The target was a Sel1 repeat family protein.

Target sequence: MLASAPVYADDFQDGQNAYRRGEYRVAFEKFKSLAQEGNPQAQWLLSGLYARGMGVARDYVEALMWSAIAGANGVEIAIIGRDMLQKQMAPNQVNDAYKQAREWMKEFNKN

Starting minibinder sequence: MSEEERLRIFLRGLVALARSDVPIPYYPPFRAPYPPNFNRVVREVLREPEPSREEPREYIRELAELLRENPEFRELYFDIFGYDYLEVLEE

Folding the sequences together gives this model.
């Protein structure tokens, strides 16, 4: 048993269960926490919650940022989602999202 | 036709949609994990050479036919986009 590891699996499933029950604020909090810890699947799902405004105010800049981060972390479908999001955004919004993604990944990789 | 070939048709269609003028809302997946070969095939499709001028329309038509004939891909499409493909691809 790995005492330091089991929390991630339980929290991710809890987020998915909350999402399926329509408890979107709970799902958002779970996936935001996991995304900040570097979980690529949570980064992808967090992108979707921001894009649709589920449990959080809709925010395409945050959505694009997290899809770009997830894609960089190996979630290949997030690359397609990133491209679809950009079609709906102004150029300055796209630039802001990529700047934030680069800054977040730089800060995350310091540790 | 093999399941991997159907997955390639699906993903080529998605890439073509992503690069087209068709307005497709972005939605999160509702389930995970994806099929075991999913990430690999996505990567392979994304690395394919840019299609000719006429090929993107053909890929989107093939996607529509695939979704009409294959309920499991209709469910996957719904998981990705959050609505029925008929609202977009039958145009």
């Amino acid at each position: 048993m790995l005492a330091s590891a089991p929390v991630y699996a339980d929290d991710f499933q809890d987020g998915q269960n909350a999402y399926r029950r329509g408890e979107y604020r709970v799902a958002f909090e779970k996936f935001k926490s996991l995304a900040q810890e570097g979980n690529p699947q949570a980064q992808w799902l967090l992108s979707g919650l921001y894009a649709r405004g589920m449990g959080v105010a809709r925010d395409y800049v945050e959505a694009l940022m997290w899809s770009a981060i997830a894609g960089a972390n190996g979630v290949e479908i997030a690359i397609i989602g990133r491209d679809m999001l950009q079609k709906q955004m102004a150029p300055n919004q796209v630039n802001d999202a990529y700047k934030q993604a680069r800054e977040w990944m730089k800060e995350f990789n310091k540790n | 036709m093999s399941e991997e070939e159907r997955l390639r048709i699906f993903l080529r269609g998605l890439v073509a949609l992503a690069r087209s003028d068709v307005p497709i809302p972005y939605y999160p997946p509702f389930r995970a994990p994806y099929p075991p070969n999913f990430n690999r095939v996505v990567r392979e499709v994304l690395r394919e050479p840019e299609p000719s001028r006429e090929e993107p329309r053909e890929y989107i038509r093939e996607l529509a036919e695939l979704l009409r004939e294959n309920p499991e891909f209709r469910e996957l499409y719904f998981d990705i986009f959050g609505y029925d493909y008929l609202e977009v691809l039958e145009e």

Nothing was measured in the laboratory: all structures and outcomes were computed predictions.

Round 1 changed the binder's leucine 11 to glutamate, valine 22 to tyrosine and alanine 32 to aspartate. The variant was predicted to be a weaker binder than the starting design, which remained the incumbent. Leu11 and Ala32 had only grazed the target's Ile77 and Gln16, respectively, while Val22 had made a backbone hydrogen bond to the target's Lys87. The variant could not be placed reliably on the target, and these modest contacts did not explain the loss.

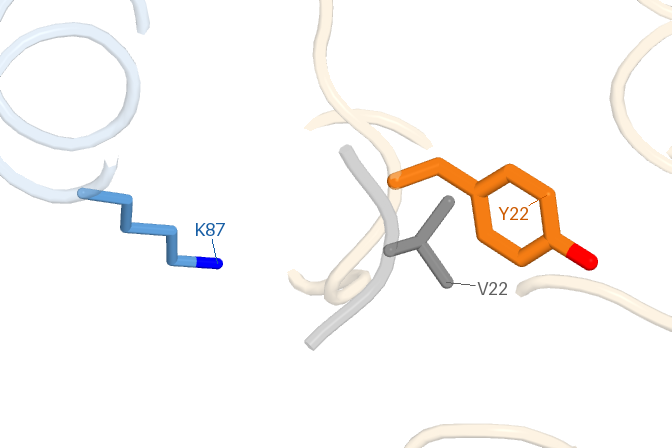
Valine 22 to tyrosine is shown near the target's Lys87, with the old side chain in gray, the new one in orange and the target in blue. The close-ups each come from a single predicted structure, whose polar contacts are dashed; the text goes by what most predictions agree on, which may be fewer bonds.

Round 2 changed the binder's leucine 17, phenylalanine 38 and phenylalanine 81 each to tyrosine. Following these replacements, the modelled complex was less stable. Leu17 had made a backbone hydrogen bond to the target's Lys87, and the two rings had rested against its Ile77 and Met84. Adding hydroxyl groups to greasy contacts may have been costly, but the variant had no dependable bound structure in which to check.

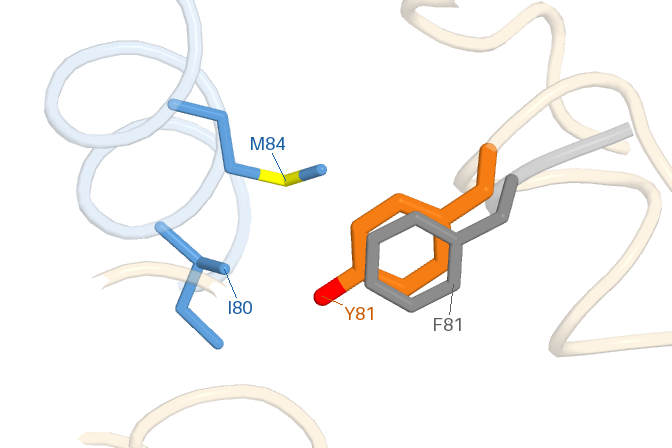
Phenylalanine 81 to tyrosine is shown beside the target's Ile80 and Met84.

Round 3 changed leucine 46 to lysine and phenylalanine 81 to leucine. Binding was expected to decrease relative to the incumbent. Leu46, in the binder's second helix, had lain against the target's Ile79, and Phe81, in the fourth, against the target's Met84. One hydrophobic side chain became charged and the other shrank. Either could have hurt, and how the variant would sit was uncertain.

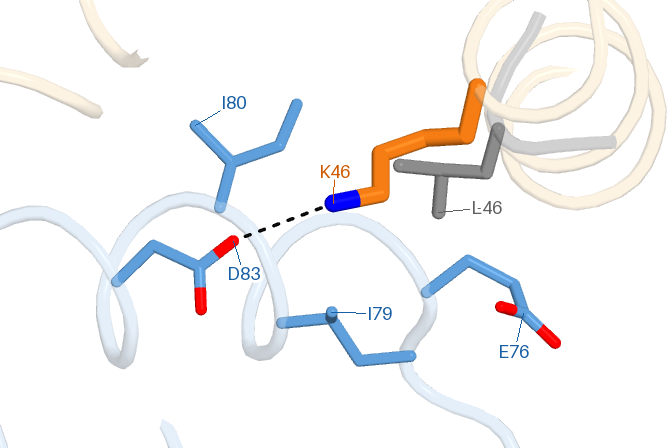
Leucine 46 to lysine is shown with the target's Glu76, Ile79, Ile80 and Asp83.

Round 4 changed phenylalanine 30 to histidine and asparagine 39 to glutamate. Predicted binding was probably indistinguishable from that of the incumbent, which was retained. The binder's Phe30 had leaned on the target's Tyr19, whereas His30 found no consistent partner. Asn39 had touched the target's Glu76, and Glu39 hydrogen bonded to that residue's backbone. The binder's Ile80 also gained contact with the target's Ile77, so gains and losses may have cancelled.

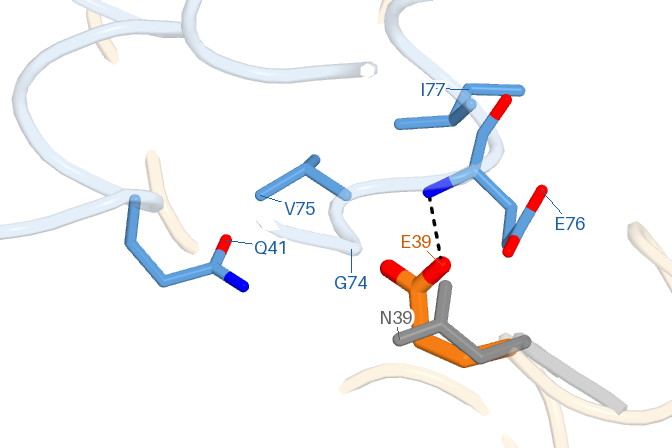
Asparagine 39 to glutamate is shown with the target's Gln41 and Gly74 through Ile77.

Round 5 changed leucine 17 to phenylalanine, tyrosine 26 to arginine and phenylalanine 81 to leucine. The result was a weaker predicted binder than the incumbent. Tyr26, in a binder loop, had nestled among the target's Trp44, Ala51, Gly81 and Leu85, a largely nonpolar site that would seem a poor home for arginine. However, the binder positions facing the target's Lys87 and Met84 changed too, and no reliable arrangement emerged, so the blame could not be assigned.

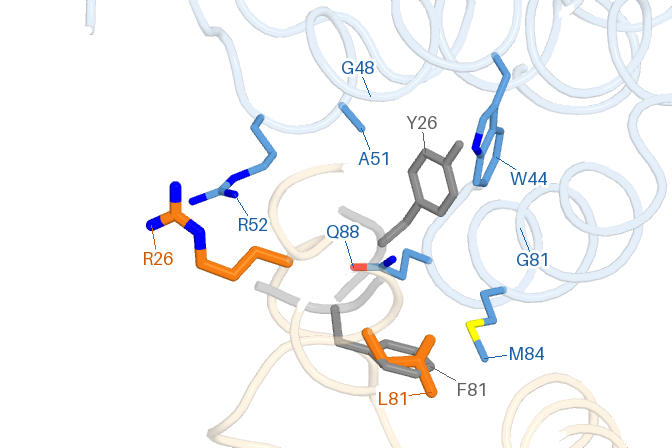
Tyrosine 26 to arginine and phenylalanine 81 to leucine are overlaid on the earlier design's pose, near the target's Trp44, Ala51, Gly81 and Met84.

Round 6 changed tyrosine 26 to phenylalanine. After this replacement, the computed complex was more stable, and the variant became the incumbent. Phe26 kept the contacts with the target's Trp44, Ala51, Gly81 and Leu85 and added Met84. The two side chains differ only by a hydroxyl, which is costly to bury without a hydrogen bond partner. Removing it plausibly let the ring settle better into this hydrophobic pocket.

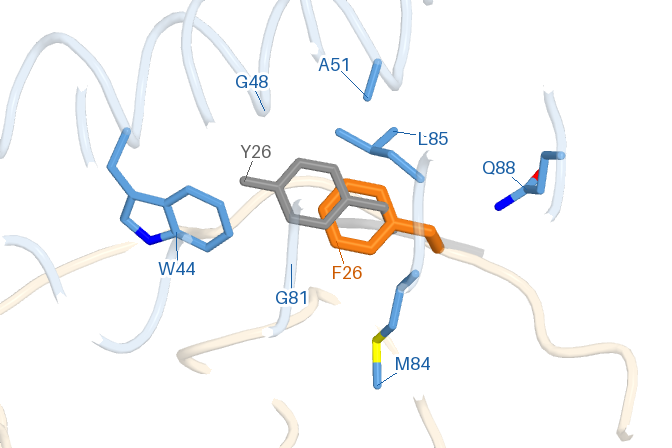
Tyrosine 26 to phenylalanine is shown among the target's Trp44, Ala51, Gly81, Met84 and Leu85.

Round 7 changed proline 28 to lysine. Binding was expected to fall below that of the new incumbent. The binder's Pro28 had sat against the target's Gly48 and Arg52. A long, positive side chain may have been crowded there or repelled by the arginine, although the variant's placement was too uncertain to confirm either.

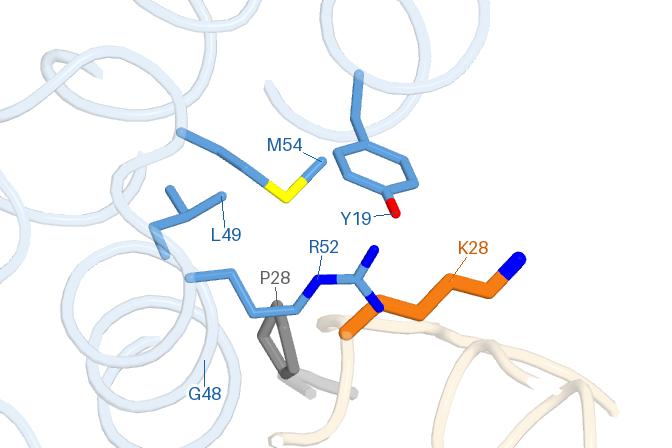
Proline 28 to lysine is shown with the target's Tyr19, Gly48, Leu49, Arg52 and Met54.

Round 8 changed phenylalanine 26 to leucine and tyrosine 27 to aspartate. Modelled binding was probably far looser than the incumbent's. The binder's Phe26 had occupied the hydrophobic pocket, and its Tyr27 had lain against the target's Arg52. Aspartate could in principle pair with arginine, but no trustworthy complex emerged. Losing neighbouring aromatic rings together likely removed too much contact surface.

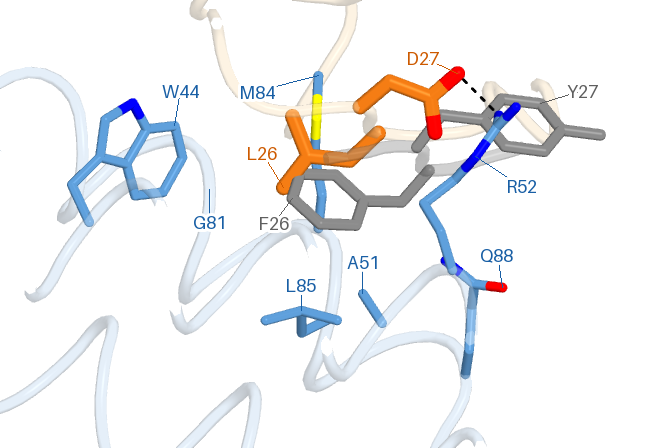
Phenylalanine 26 to leucine and tyrosine 27 to aspartate are shown near the target's Trp44, Arg52, Met84 and Leu85.

Round 9 changed phenylalanine 30 to histidine alone. The variant was predicted to be about as effective a binder as the incumbent, and was not adopted. His30 rested against the target's Tyr19 as Phe30 had, suggesting that a smaller, more polar ring could serve the same purpose.

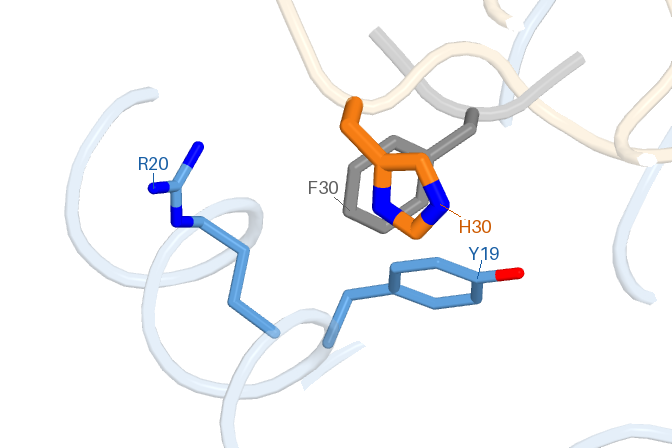
Phenylalanine 30 to histidine is shown beside the target's Tyr19 and Arg20.

Round 10 changed asparagine 39 to aspartate. With this replacement, the predicted complex was less stable. Both side chains touched the target's Glu76, but elsewhere the binder's Ser20 lost its backbone hydrogen bond to the target's Lys87. Aspartate may have held its negative charge uncomfortably near Glu76. Charge alone was an incomplete explanation, since the longer glutamate had been tolerated in round 4, where it reached the target's backbone.

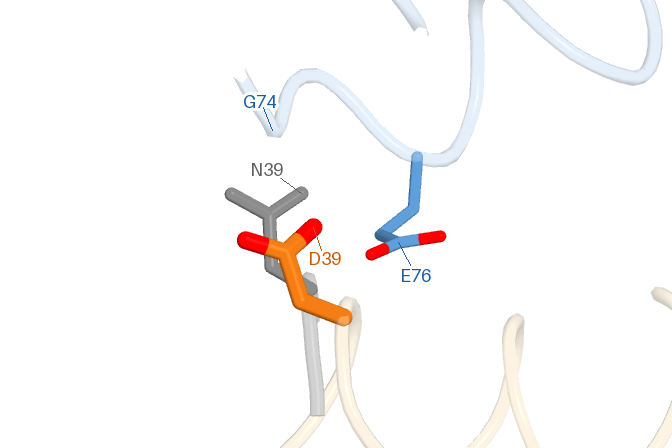
Asparagine 39 to aspartate is shown beside the target's Gly74 and Glu76.

Round 11 changed tyrosine 34 to serine, phenylalanine 38 to tyrosine and arginine 43 to valine. Binding was expected to decrease sharply relative to the incumbent. The binder's Tyr34 had hydrogen bonded to the target's Trp44 and, along with Phe38, pressed against the target's Ile77. Arg43 had formed a salt bridge with the target's Glu76. The variant could not be positioned with confidence, but serine lacks tyrosine's reach and valine cannot form a salt bridge, so several interactions probably went together.

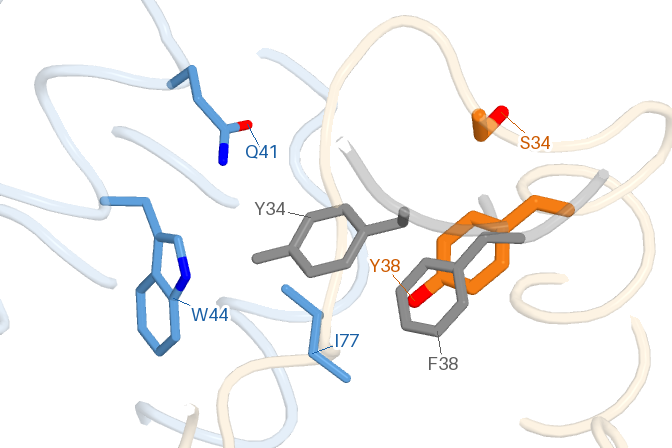
Tyrosine 34 to serine and phenylalanine 38 to tyrosine are overlaid on the earlier design's pose, with the target's Gln41, Trp44 and Ile77.

Round 12 changed leucine 14 to alanine and arginine 31 to tyrosine. Computed binding was probably no different from the incumbent's, and neither replacement was kept. Leu14 had packed against the target's Ile80, whereas Ala14 only brushed that residue and Met84. Conversely, Tyr31 settled against the target's Gln16, which Arg31 had scarcely reached. A gain in the binder's loop may have offset a loss in its first helix.

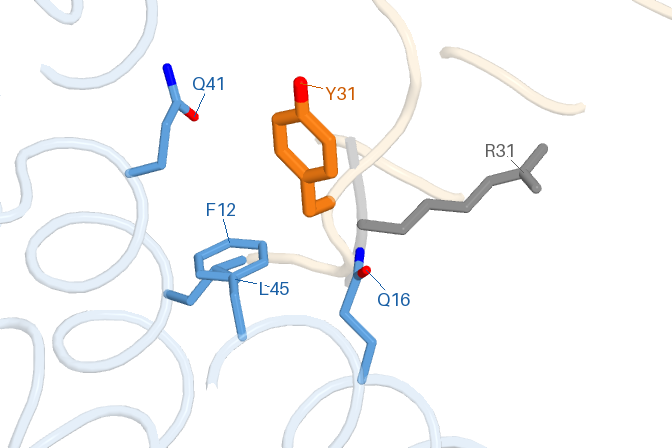
Arginine 31 to tyrosine is shown with the target's Phe12, Gln16, Gln41 and Leu45.

Round 13 changed phenylalanine 26 to leucine alone. This variant was a weaker predicted binder than the incumbent. Phe26 had contacted the target's Trp44, Ala51, Gly81, Met84 and Leu85, while leucine yielded no dependable binding geometry. Hydrophobicity was apparently not enough, and the pocket seemed to prefer a broad, flat ring. The larger drop in round 8 suggested that replacing the binder's Tyr27 had carried its own cost.

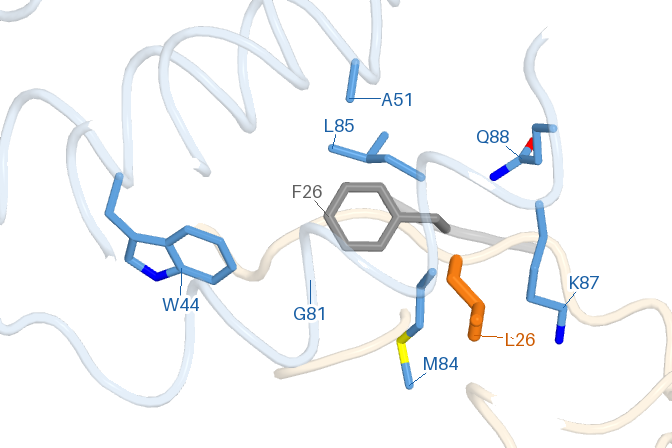
Phenylalanine 26 to leucine is shown among the target's Trp44, Ala51, Gly81, Met84 and Leu85.

Round 14 changed alanine 32 to serine, tyrosine 34 to serine and valine 42 to histidine. Following these replacements, the computed complex was less stable. On the target, Gln41 had been the partner of the alanine, Trp44 and Ile77 of the tyrosine, and Glu76 of the valine. The new contacts could not be established. Both variants carrying Ser34 had now fared poorly, which pointed to the binder's Tyr34 without isolating it.

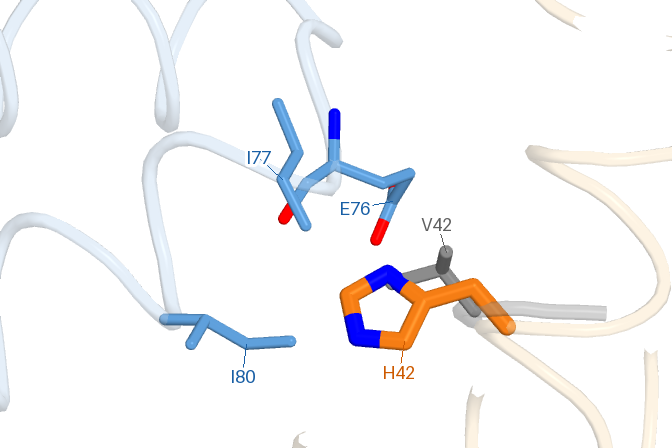
Valine 42 to histidine is shown with the target's Glu76, Ile77 and Ile80.

Round 15 changed proline 28 to glycine, phenylalanine 30 to histidine and asparagine 39 to glutamate. Binding was expected to increase, and all three passed into the new incumbent. Where Pro28 had simply rested on the target's Gly48 and Arg52, Gly28 made a backbone hydrogen bond to Arg52, as did its binder neighbours Tyr27 and Pro29. His30 kept the contact with the target's Tyr19, added a hydrogen bond to it and touched Arg52. Glu39 lay against the target's Val75 as well as Glu76, bonding to the latter's backbone.

Elsewhere, the binder's Phe26 lost contact with the target's Ala51 but gained a backbone hydrogen bond to Gln88. The binder's Val22 and Ile24 released the target's Lys87 and Met84, respectively. Glycine's flexibility may have let the loop rearrange, since the other two replacements had been neutral in round 4. That earlier variant still carried Tyr26, however, so glycine could not take sole credit.

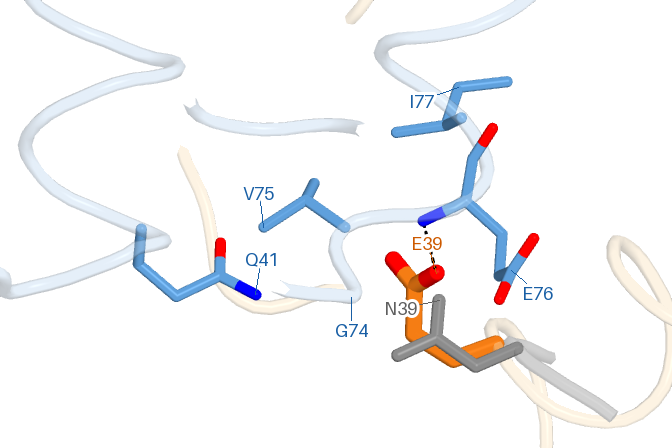
Asparagine 39 to glutamate is shown near the target's Gly74, Val75, Glu76 and Ile77.

Round 16 changed leucine 11 to alanine and valine 22 to glutamate. Predicted binding was probably far tighter, and the variant became the incumbent. Leu11 had skimmed the target's Ile77, and Ala11 had no lasting contact. Glu22, like Val22, hardly reached the target's Lys87. The binder's Ile24 regained the target's Met84, while its Glu39 lost the target's Val75. Attraction between glutamate and lysine may have helped at a distance, but no salt bridge appeared, and the contacts did not explain so large a gain.

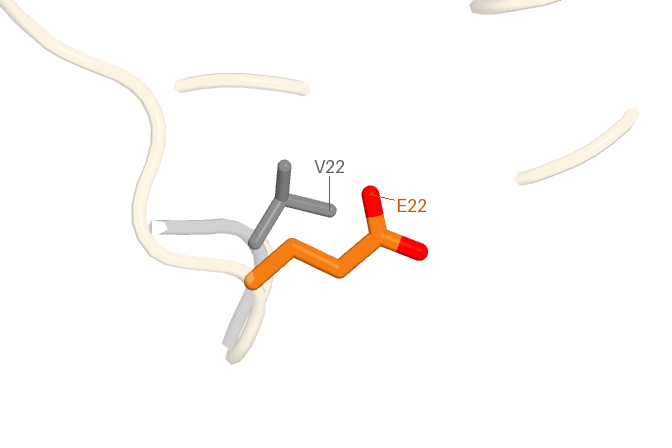
Valine 22 to glutamate is shown, with no target residue near enough to be drawn.

Round 17 changed leucine 17 to tyrosine, tyrosine 34 to methionine and phenylalanine 38 to glutamine. The variant was predicted to be a far weaker binder than the incumbent. Tyr17 preserved the backbone hydrogen bond to the target's Lys87. Met34 still touched the target's Ile77 but lost both the packing and the hydrogen bond with Trp44, and Gln38 gave up Phe38's hold on Ile77. The binder's His30 also lost its hydrogen bond to the target's Tyr19, and Ala32 lost its links to the target's Gln16 and Leu45. A new contact between the binder's Leu46 and the target's Glu76 did not compensate. The two rings may have braced the adjoining loop as well as touching the target.

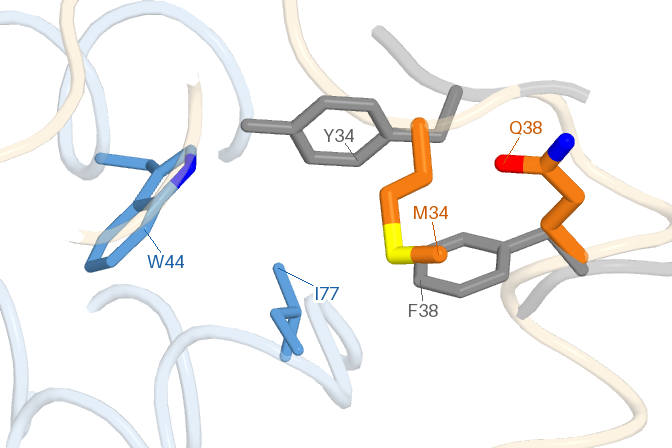
Tyrosine 34 to methionine and phenylalanine 38 to glutamine are shown with the target's Trp44 and Ile77.

The best design overall came from round 16, with a confidently modelled interface and far better predicted binding than the start. It carried leucine 11 to alanine, valine 22 to glutamate, tyrosine 26 to phenylalanine, proline 28 to glycine, phenylalanine 30 to histidine and asparagine 39 to glutamate.

Final sequence: MSEEERLRIFARGLVALARSDEPIPFYGPHRAPYPPNFERVVREVLREPEPSREEPREYIRELAELLRENPEFRELYFDIFGYDYLEVLEE

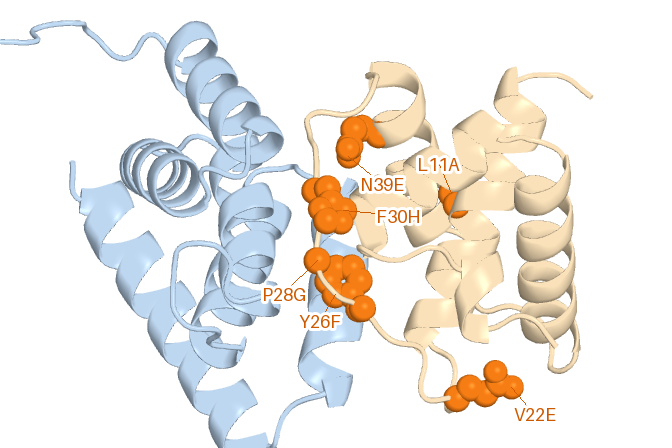
The whole final complex is shown with the target in pale blue, the binder in pale orange and the side chains that differ from the start as orange spheres.

The predictions most clearly favored phenylalanine at binder position 26, where it outdid both tyrosine and leucine against the target's Trp44, Gly81, Met84 and Leu85. They also favored a loop of Tyr27, Gly28 and Pro29 offering its backbone to the target's Arg52, followed by a ring at position 30 against the target's Tyr19. On the evidence of combined replacements, they favored keeping the binder's aromatic Tyr34 and Phe38 on the patch formed by the target's Trp44 and Ile77, and its hydrophobic Leu46 and Phe81 on the target's Ile79 and Met84. The preferred design faced the target's Glu76 with Glu39, Val42 and Arg43, held the target's Lys87 through backbone hydrogen bonds, and included Ala11 and Glu22, which helped as a pair for unclear reasons. The predictions disfavored lysine at binder position 28, aspartate at 39, and combinations that stripped the aromatic rings from positions 26, 27, 34, 38 or 81.